Substitutions in a minibinder against a DUF177 domain-containing protein

The target was a DUF177 domain-containing protein, or possibly one domain of it, from unclassified Candidatus Arthromitus.

Target sequence: MQINLREYKKNKVLKRDEEFSIPLQDLNVYDGEDFKFVDDIRVKANVLISDDLIQFKFDIHTKFSFNCSRCLIEFIKDFDLKCDDEMLLNNLDEDIILDSDQNLDFKGYIKNCVVVSIPQKKLCKDGCLGLCQKCGVDLNNNKCSCEKEEFSNAFYKLKEIFADFKEVE

Starting binder sequence: SRERRIMRLIRKAFRSWQKDPEYVAQVLSIILGEEVSPSISSVLEFLQSMMLEELELLAKIEAFKERYGLTIEELRRMVQ

Computed backbone of the complex, before any changes:
């Protein structure tokens, strides 16, 4: 979506209610991150410019793939965010781009709003119990079997065979 | 720590297993001495019940397979 300031200067007011998307292919994906976008960012935008003040509301929807911070499973989560702000046209946020044709571009601002809103801890559910520190079992779905007295015969054989195989290489 | 490294390796492998769980289901069946259905839901259920020692062994087998190859037949022969 682009908002043209020549239209505002001509009419002294500009109001836009629009829907648009930021395509998934334009979103950065980094190796080693515990999240990634798995859908476009979809936006319902309400923009009003009046008295050299821009006011906007974005209703933002996307999907993430997260790894749970406690039990480590990968899960897909719908993400909804309402982001609103106001600022003077001569003091725009640096992520709002004004091009040579007087069009405003909010895509960078919206992406930053979304990324900043991602919680540091991503839990597959409220009250996730995580993994047992001793055995690694997912406590949400199982009781800990740390009192297990013996493993299978195959386990002991394979443990011996792979004893010297380490992360080296 | 050892636990964090093992869990990171399992998490990375799990992404691959989601696409095709058949091989890992057979590896789990061998390690645990139990029948494991070749579905991601069954694999996840067993992963959630495994001890850290069993998860470490699974991570080593998966890493070995990725570097050098390892067939299920070869793995079964190791435990005979």
């Amino acid at each position: 979506m682009q908002i043209n300031l020549r239209e505002y200067k001509k009419n002294k007011v500009l109001k836009r209610d629009e829907e648009f998307s930021i395509p998934l292919q334009d979103l950065n994906v980094y190796d080693g991150e515990d999240f990634k976008f798995v859908d476009d960012i979809r936006v319902k935008a309400n923009v009003l410019i009046s008295d050299d003040l821009i006011q906007f509301k974005f209703d933002i929807h996307t999907k993430f793939s997260f790894n749970c911070s406690r039990c480590l499973i990968e899960f897909i989560k719908d993400f909804d965010l309402k982001c609103d702000d106001e600022m003077l046209l001569n003091n725009l946020d640096e992520d709002i781009i004004l091009d040579s044709d007087q069009n405003l571009d909010f895509k960078g601002y919206i992406k930053n709003c979304v990324v900043v809103s991602i919680p540091q801890k991503k839990l597959c559910k409220d009250g996730c119990l995580g993994l047992c520190q001793k055995c690694g079992v997912d406590l949400n779905n199982n009781k800990c079997s740390c009192e297990k007295e013996e493993f299978s015969n195959a386990f002991y054989k394979l443990k011996e065979i792979f004893a010297d195989f380490k992360e080296v290489e | 720590s050892r636990e964090r490294r093992i869990m990171r390796l399992i998490r990375k492998a799990f992404r691959s297993w989601q696409k095709d769980p058949e091989y890992v289901a057979q590896v789990l069946s061998i390690i645990l001495g139990e029948e494991v259905s070749p579905s991601i839901s069954s694999v996840l259920e067993f992963l959630q019940s495994m001890m850290l020692e069993e998860l470490e062994l699974l991570a080593k087998i998966e890493a070995f397979k990725e570097r050098y190859g390892l067939t299920i037949e070869e793995l079964r022969r190791m435990v005979q």

All structures, and all verdicts on whether a substitution strengthened, weakened or preserved binding, were computed rather than measured.

1. The first mutant, p.Glu34Gln, ranked higher than the starting design and became the running best. Neither side chain at this loop position made steady contact with the target, but the binder's pose shifted. Its Arg4 came to rest against target Asp85, and its Arg8 formed a salt bridge with Asp85 and a hydrogen bond to the Glu86 backbone, while its Arg5 lost a salt bridge with Glu167. Removing the negative charge presumably acted indirectly.

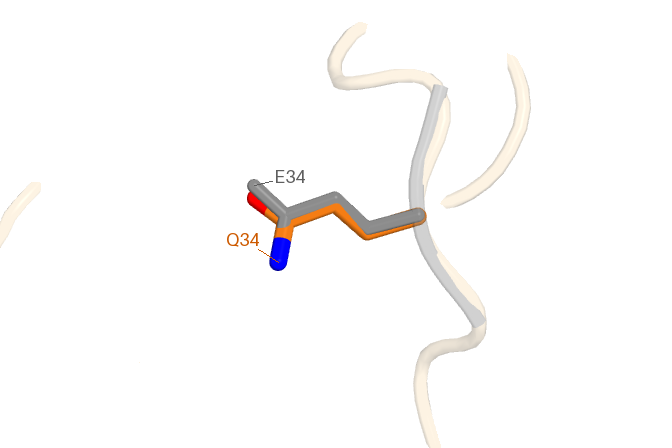
Close-up of p.Glu34Gln with the old binder laid onto the new pose, the old side chain gray and the new one orange; target residues, otherwise blue, are too distant to appear. Dashes in these pictures mark polar contacts in a single prediction; the text goes by what most predictions agree on, which may be fewer bonds.

2. The substitution p.Leu70Ile brought a predicted loss and was not kept. Both isomers only grazed target Phe162 from a binder loop. Elsewhere, binder Glu56 approached the like-charged target Glu167, and packing against target Lys148 and Phe165 was reduced. These changes may have mattered, since the local contact offered no explanation.

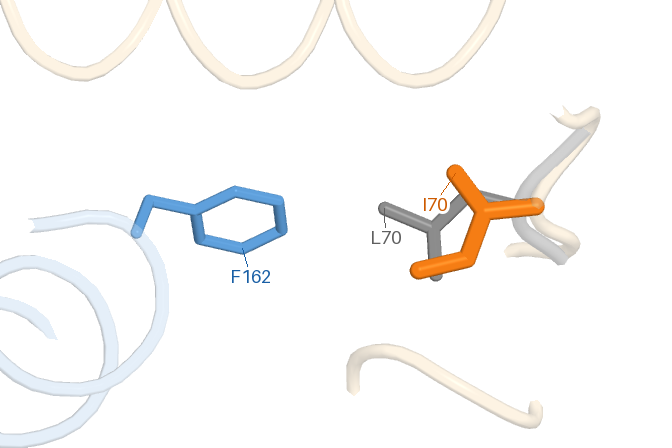
The p.Leu70Ile site beside target Phe162.

3. With p.Ile31Trp, the design ranked far lower and was set aside. Ile31, in binder helix 2, had made a backbone hydrogen bond to target Ser152, whereas the mutant could not be placed reliably on the target. Tryptophan has the same backbone groups, so its bulky ring was the likelier difficulty.

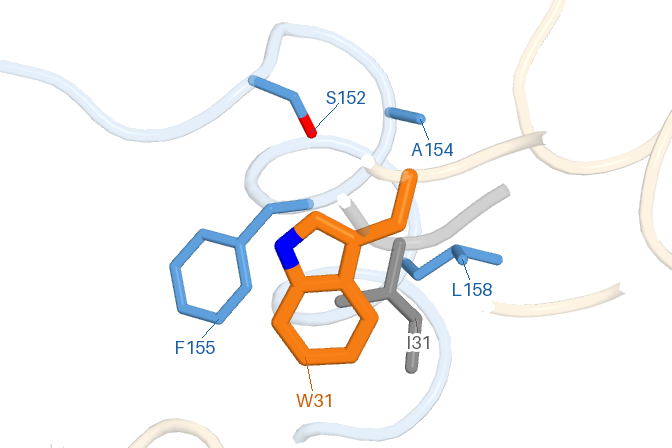
The p.Ile31Trp mutant laid onto the earlier pose, with target Ser152, Ala154, Phe155 and Leu158.

4. The p.Arg15Ile mutant was a far poorer predicted binder and was discarded. From helix 1, binder Arg15 had formed salt bridges with the target's acidic loop of Asp93, Glu94 and Asp95. The mutant yielded no dependable pose, plausibly because a short hydrophobic side chain offers carboxylates neither charge nor hydrogen bonds.

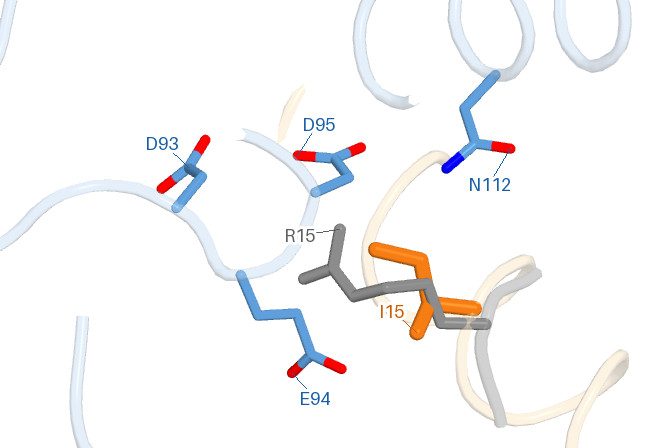
The p.Arg15Ile site with target Asp93, Glu94, Asp95 and Asn112.

5. Together, p.Ile10Arg and p.Ile40Leu gave a predicted gain, and both entered the running best. Binder position 10, in helix 1, lay against target Val116 before and after, as the aliphatic stem of arginine permits. Position 40, in helix 3, likewise stayed against target Phe35. The unchanged partners did not explain the gain, and this mutant could not separate the two effects.

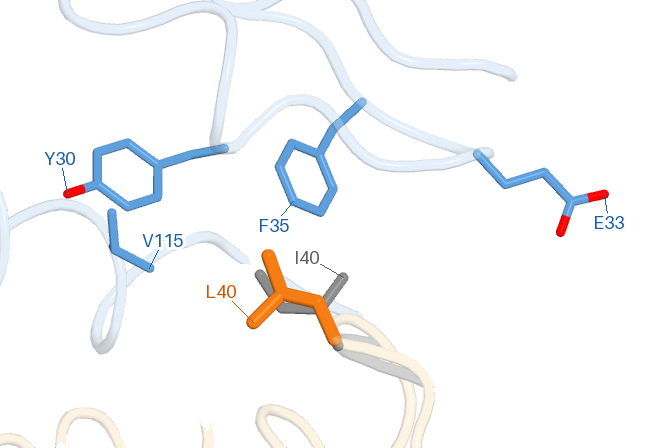
The p.Ile40Leu site with target Tyr30, Glu33, Phe35 and Val115.

6. The pairing of p.Arg15Ala with p.Ile61Leu was computed to be strongly unfavorable and was dropped. Binder Ala15 still touched target Glu94 but lacked arginine's salt bridges, while Leu61, in binder helix 4, preserved the contact with target Phe162. New salt bridges from binder Arg11, Lys12 and Lys19 evidently did not compensate. Given p.Arg15Ile, losing the arginine was the probable cause, although Leu61 may have contributed.

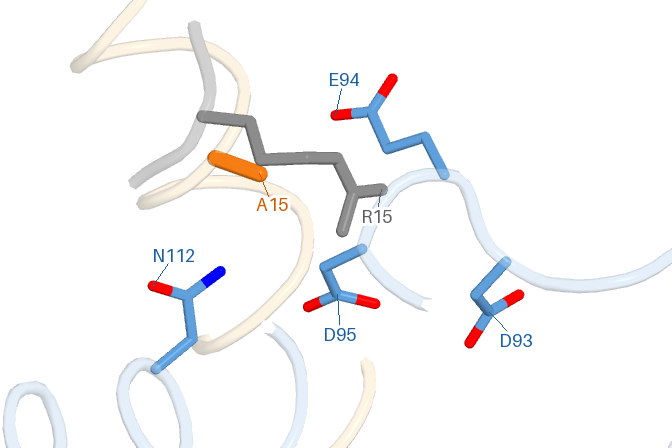
The p.Arg15Ala site with target Asp93, Glu94, Asp95 and Asn112.

7. Introducing p.Leu44Arg produced a large predicted loss, so leucine was retained. Leu44, in binder helix 3, had nestled against target Val115, Val116 and Gln120. Arginine packed against Phe35, Val115 and Ile118 and hydrogen-bonded to Gln120 and the Ile118 backbone, but it also approached the target's positive Lys122. Repulsion and the cost of placing a charge in largely nonpolar surroundings may have outweighed the new bonds.

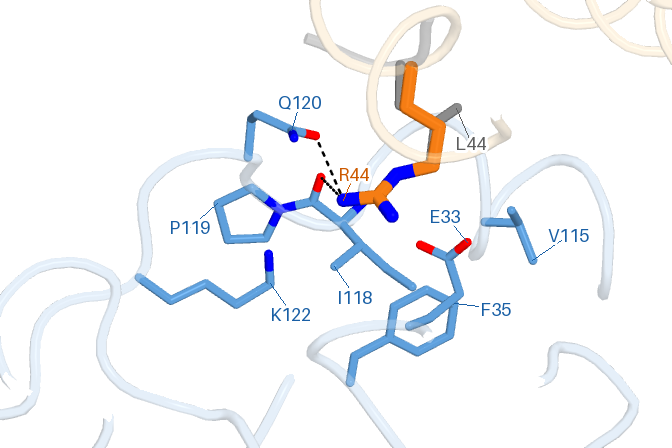
The p.Leu44Arg site with target residues including Phe35, Val115, Ile118, Gln120 and Lys122.

8. The substitution p.Gln48Leu was expected to hurt binding greatly and was not adopted. Gln48, also in binder helix 3, had hydrogen-bonded to the backbone of target Val116 and Ile118. Leucine merely leaned on target Gln120, which suggested that nonpolar contact could not replace an amide satisfying those backbone groups.

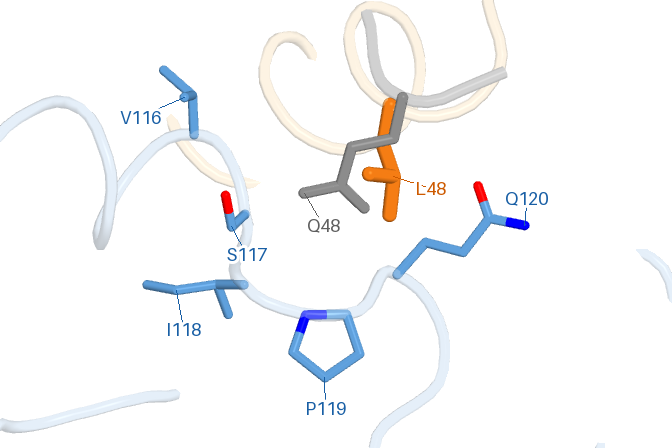
The p.Gln48Leu site along target residues Val116 to Gln120.

9. The p.Arg15Gln mutant ranked far lower, leaving the running best unchanged. Glutamine preserved the packing against target Glu94 and Asp95 and hydrogen-bonded to Asp93 and Asp95, but the position's salt bridges were gone. Considered alongside isoleucine and alanine, this implied that the acidic loop favored a positive charge here and that polarity alone was insufficient.

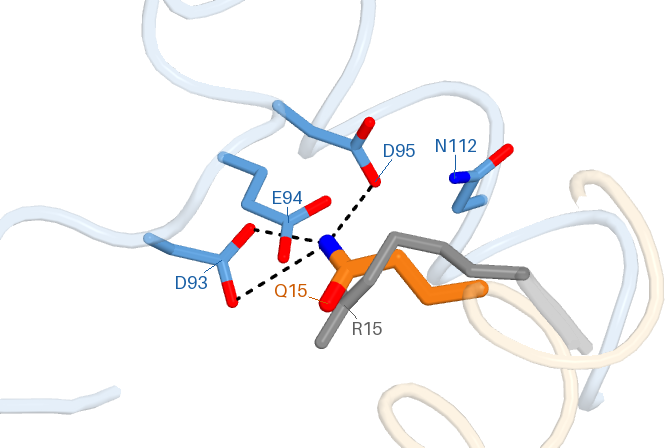
The p.Arg15Gln site with target Asp93, Glu94, Asp95 and Asn112.

10. In binder helix 1, p.Phe14Tyr was computed to be favorable and was carried forward. The ring remained against target Asn112, Val115 and Val116, while its packing contact with target Tyr30 became a hydrogen bond. Binder Leu40 also gained contact with Tyr30. The added hydroxyl appeared to supply a polar interaction without sacrificing the aromatic fit.

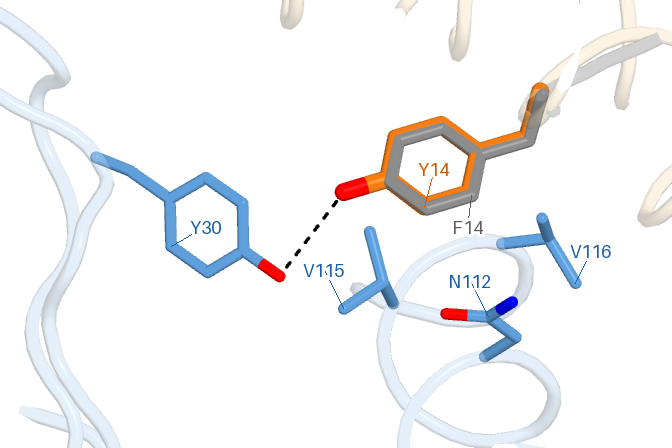
The p.Phe14Tyr site with target Tyr30, Asn112, Val115 and Val116.

11. Combining p.Arg10Ser and p.Glu45Asp made a much poorer predicted binder, and neither was kept. Binder Ser10 lost the contact that arginine had made with target Val116. In helix 3, binder Asp45 exchanged glutamate's packing against target Gln120 for a salt bridge with Lys121. Shortening either side chain could have cost useful packing, but their effects were not separable.

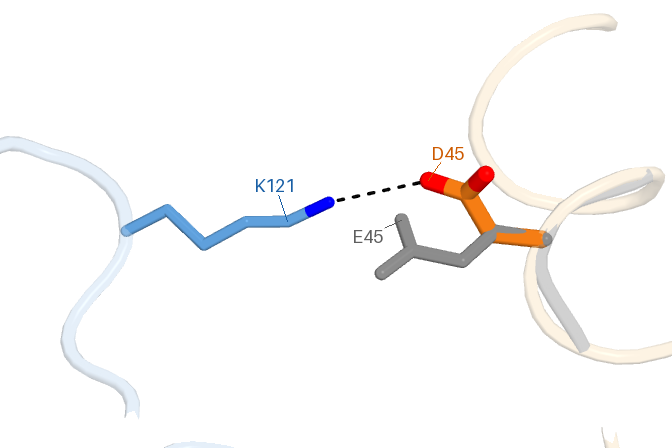
The p.Glu45Asp site near target Lys121, with the old binder laid onto the new pose.

12. The mutant carrying p.Arg11Asp and p.Glu56Gln showed a large predicted loss and was rejected. Binder Arg11, in helix 1, had formed salt bridges with target Asp93 and Asp95 while lying against Tyr109, Asn112, Cys113 and Val116. Aspartate held no stable contact, the pose moved, and binder Arg4 and Arg8 lost their salt bridges. Position 56, in helix 4, only brushed target Glu167 in either form. Charge reversal beside the acidic loop was therefore the likelier cause, though it was not tested alone.

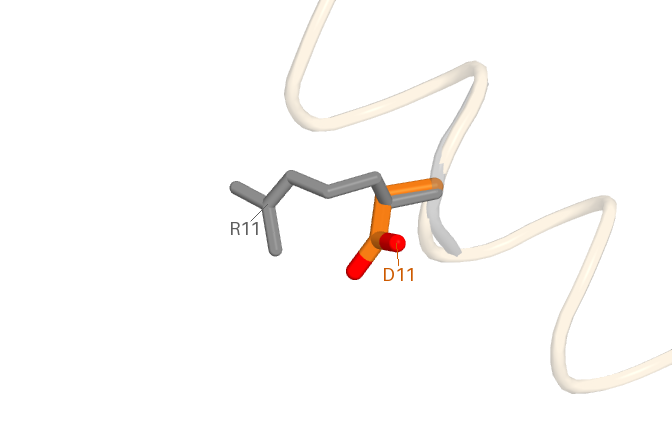
The p.Arg11Asp site with the old binder laid onto the new pose and no target residue near enough to draw.

13. The reversion p.Leu40Ile ranked lower, so leucine stayed. Binder Leu40 had contacted target Tyr30, Glu33 and Phe35, whereas isoleucine scarcely reached Glu33. Leucine branches farther from the backbone, which may have suited this aromatic patch. The comparison isolated a benefit of Leu40, at least with Tyr14 present in the binder.

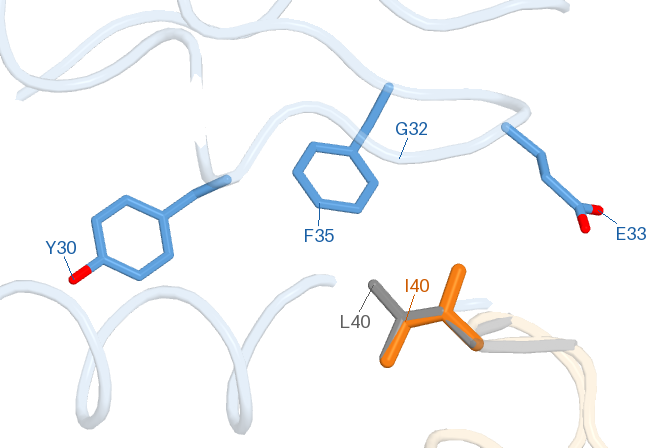
The p.Leu40Ile site with target Tyr30, Gly32, Glu33 and Phe35.

14. The substitution p.Leu44Tyr was computed to be highly unfavorable and was not retained. Leucine had fitted against target Val115, Val116 and Gln120, but no trustworthy pose emerged with tyrosine. Together with p.Leu44Arg, this suggested a site poorly suited to larger, more polar side chains.

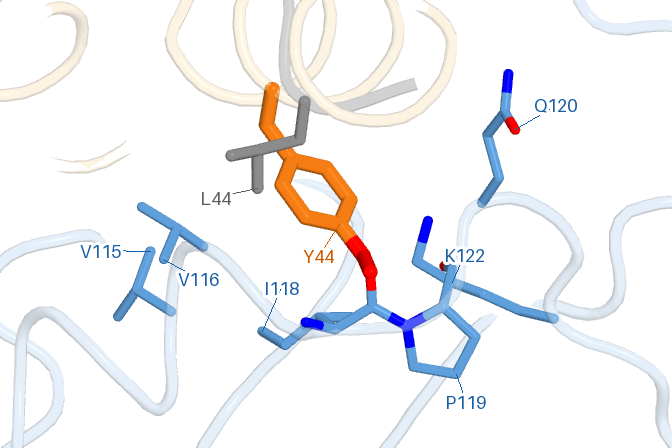
The p.Leu44Tyr site with target residues including Val115, Val116, Ile118 and Gln120.

15. With p.Lys12Gln, predicted binding was essentially unchanged, and the running best stood. Lys12, in binder helix 1, had only skimmed target Glu94, and glutamine made no persistent contact. Unlike those of the neighboring Arg11 and Arg15, this charge seemed dispensable.

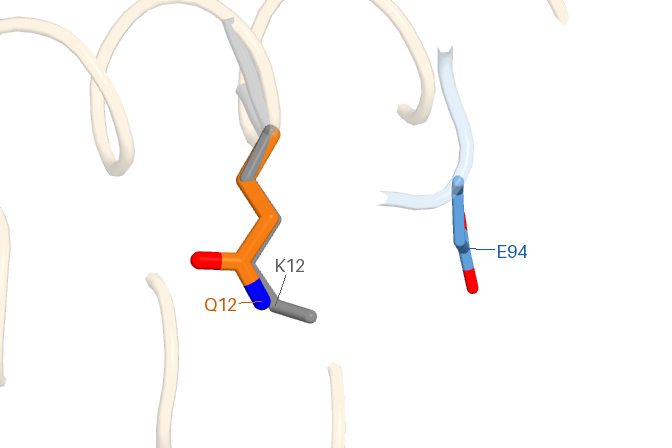
The p.Lys12Gln site near target Glu94.

The best design overall carried p.Ile10Arg, p.Phe14Tyr, p.Glu34Gln and p.Ile40Leu. It ranked far higher than the starting design, and its interface was predicted with confidence.

Final binder sequence: SRERRIMRLRRKAYRSWQKDPEYVAQVLSIILGQEVSPSLSSVLEFLQSMMLEELELLAKIEAFKERYGLTIEELRRMVQ

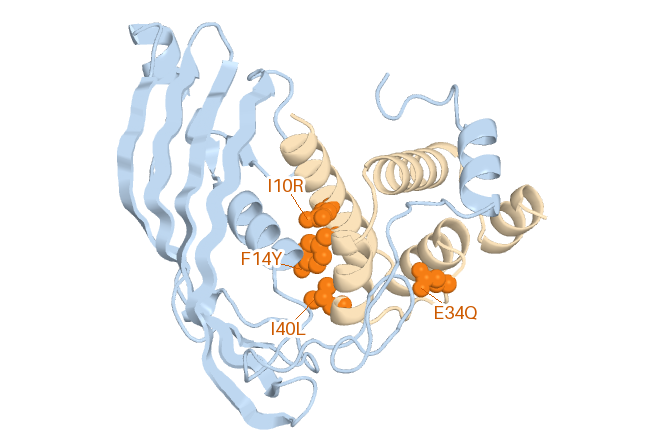
The whole final complex, with the target pale blue, the binder pale orange and the side chains that differ from the start as orange spheres.

The predictions favored a binder whose first helix presented positive charge to the target's acidic residues, with Arg11 and Arg15 at the loop from Asp93 to Asp95, and Arg4 and Arg8 at Asp84 and Asp85. Around target Tyr30, Phe35, Val115 and Val116, they favored a hydrogen-bonding aromatic ring at binder position 14, leucines at 40 and 44, and a glutamine at 48 to engage the target backbone. Binder Gln34 was preferred without steady contact, while the separate value of Arg10 remained unresolved.

The modelled interface also covered target Phe151, Phe155, Leu158, Phe162 and Phe165, partly through the binder's hydrophobic Leu57, Ile61, Phe64, Leu75 and Met78, although this region was little probed. The predictions argued against neutralizing binder Arg15, placing tryptophan at 31, putting large polar or charged residues at 44, and replacing the amide at 48 with leucine. Isoleucine at 40 or 70 carried a smaller penalty. An acid at 11 and shorter side chains at 10 and 45 were also disfavored, though only on the evidence of paired substitutions.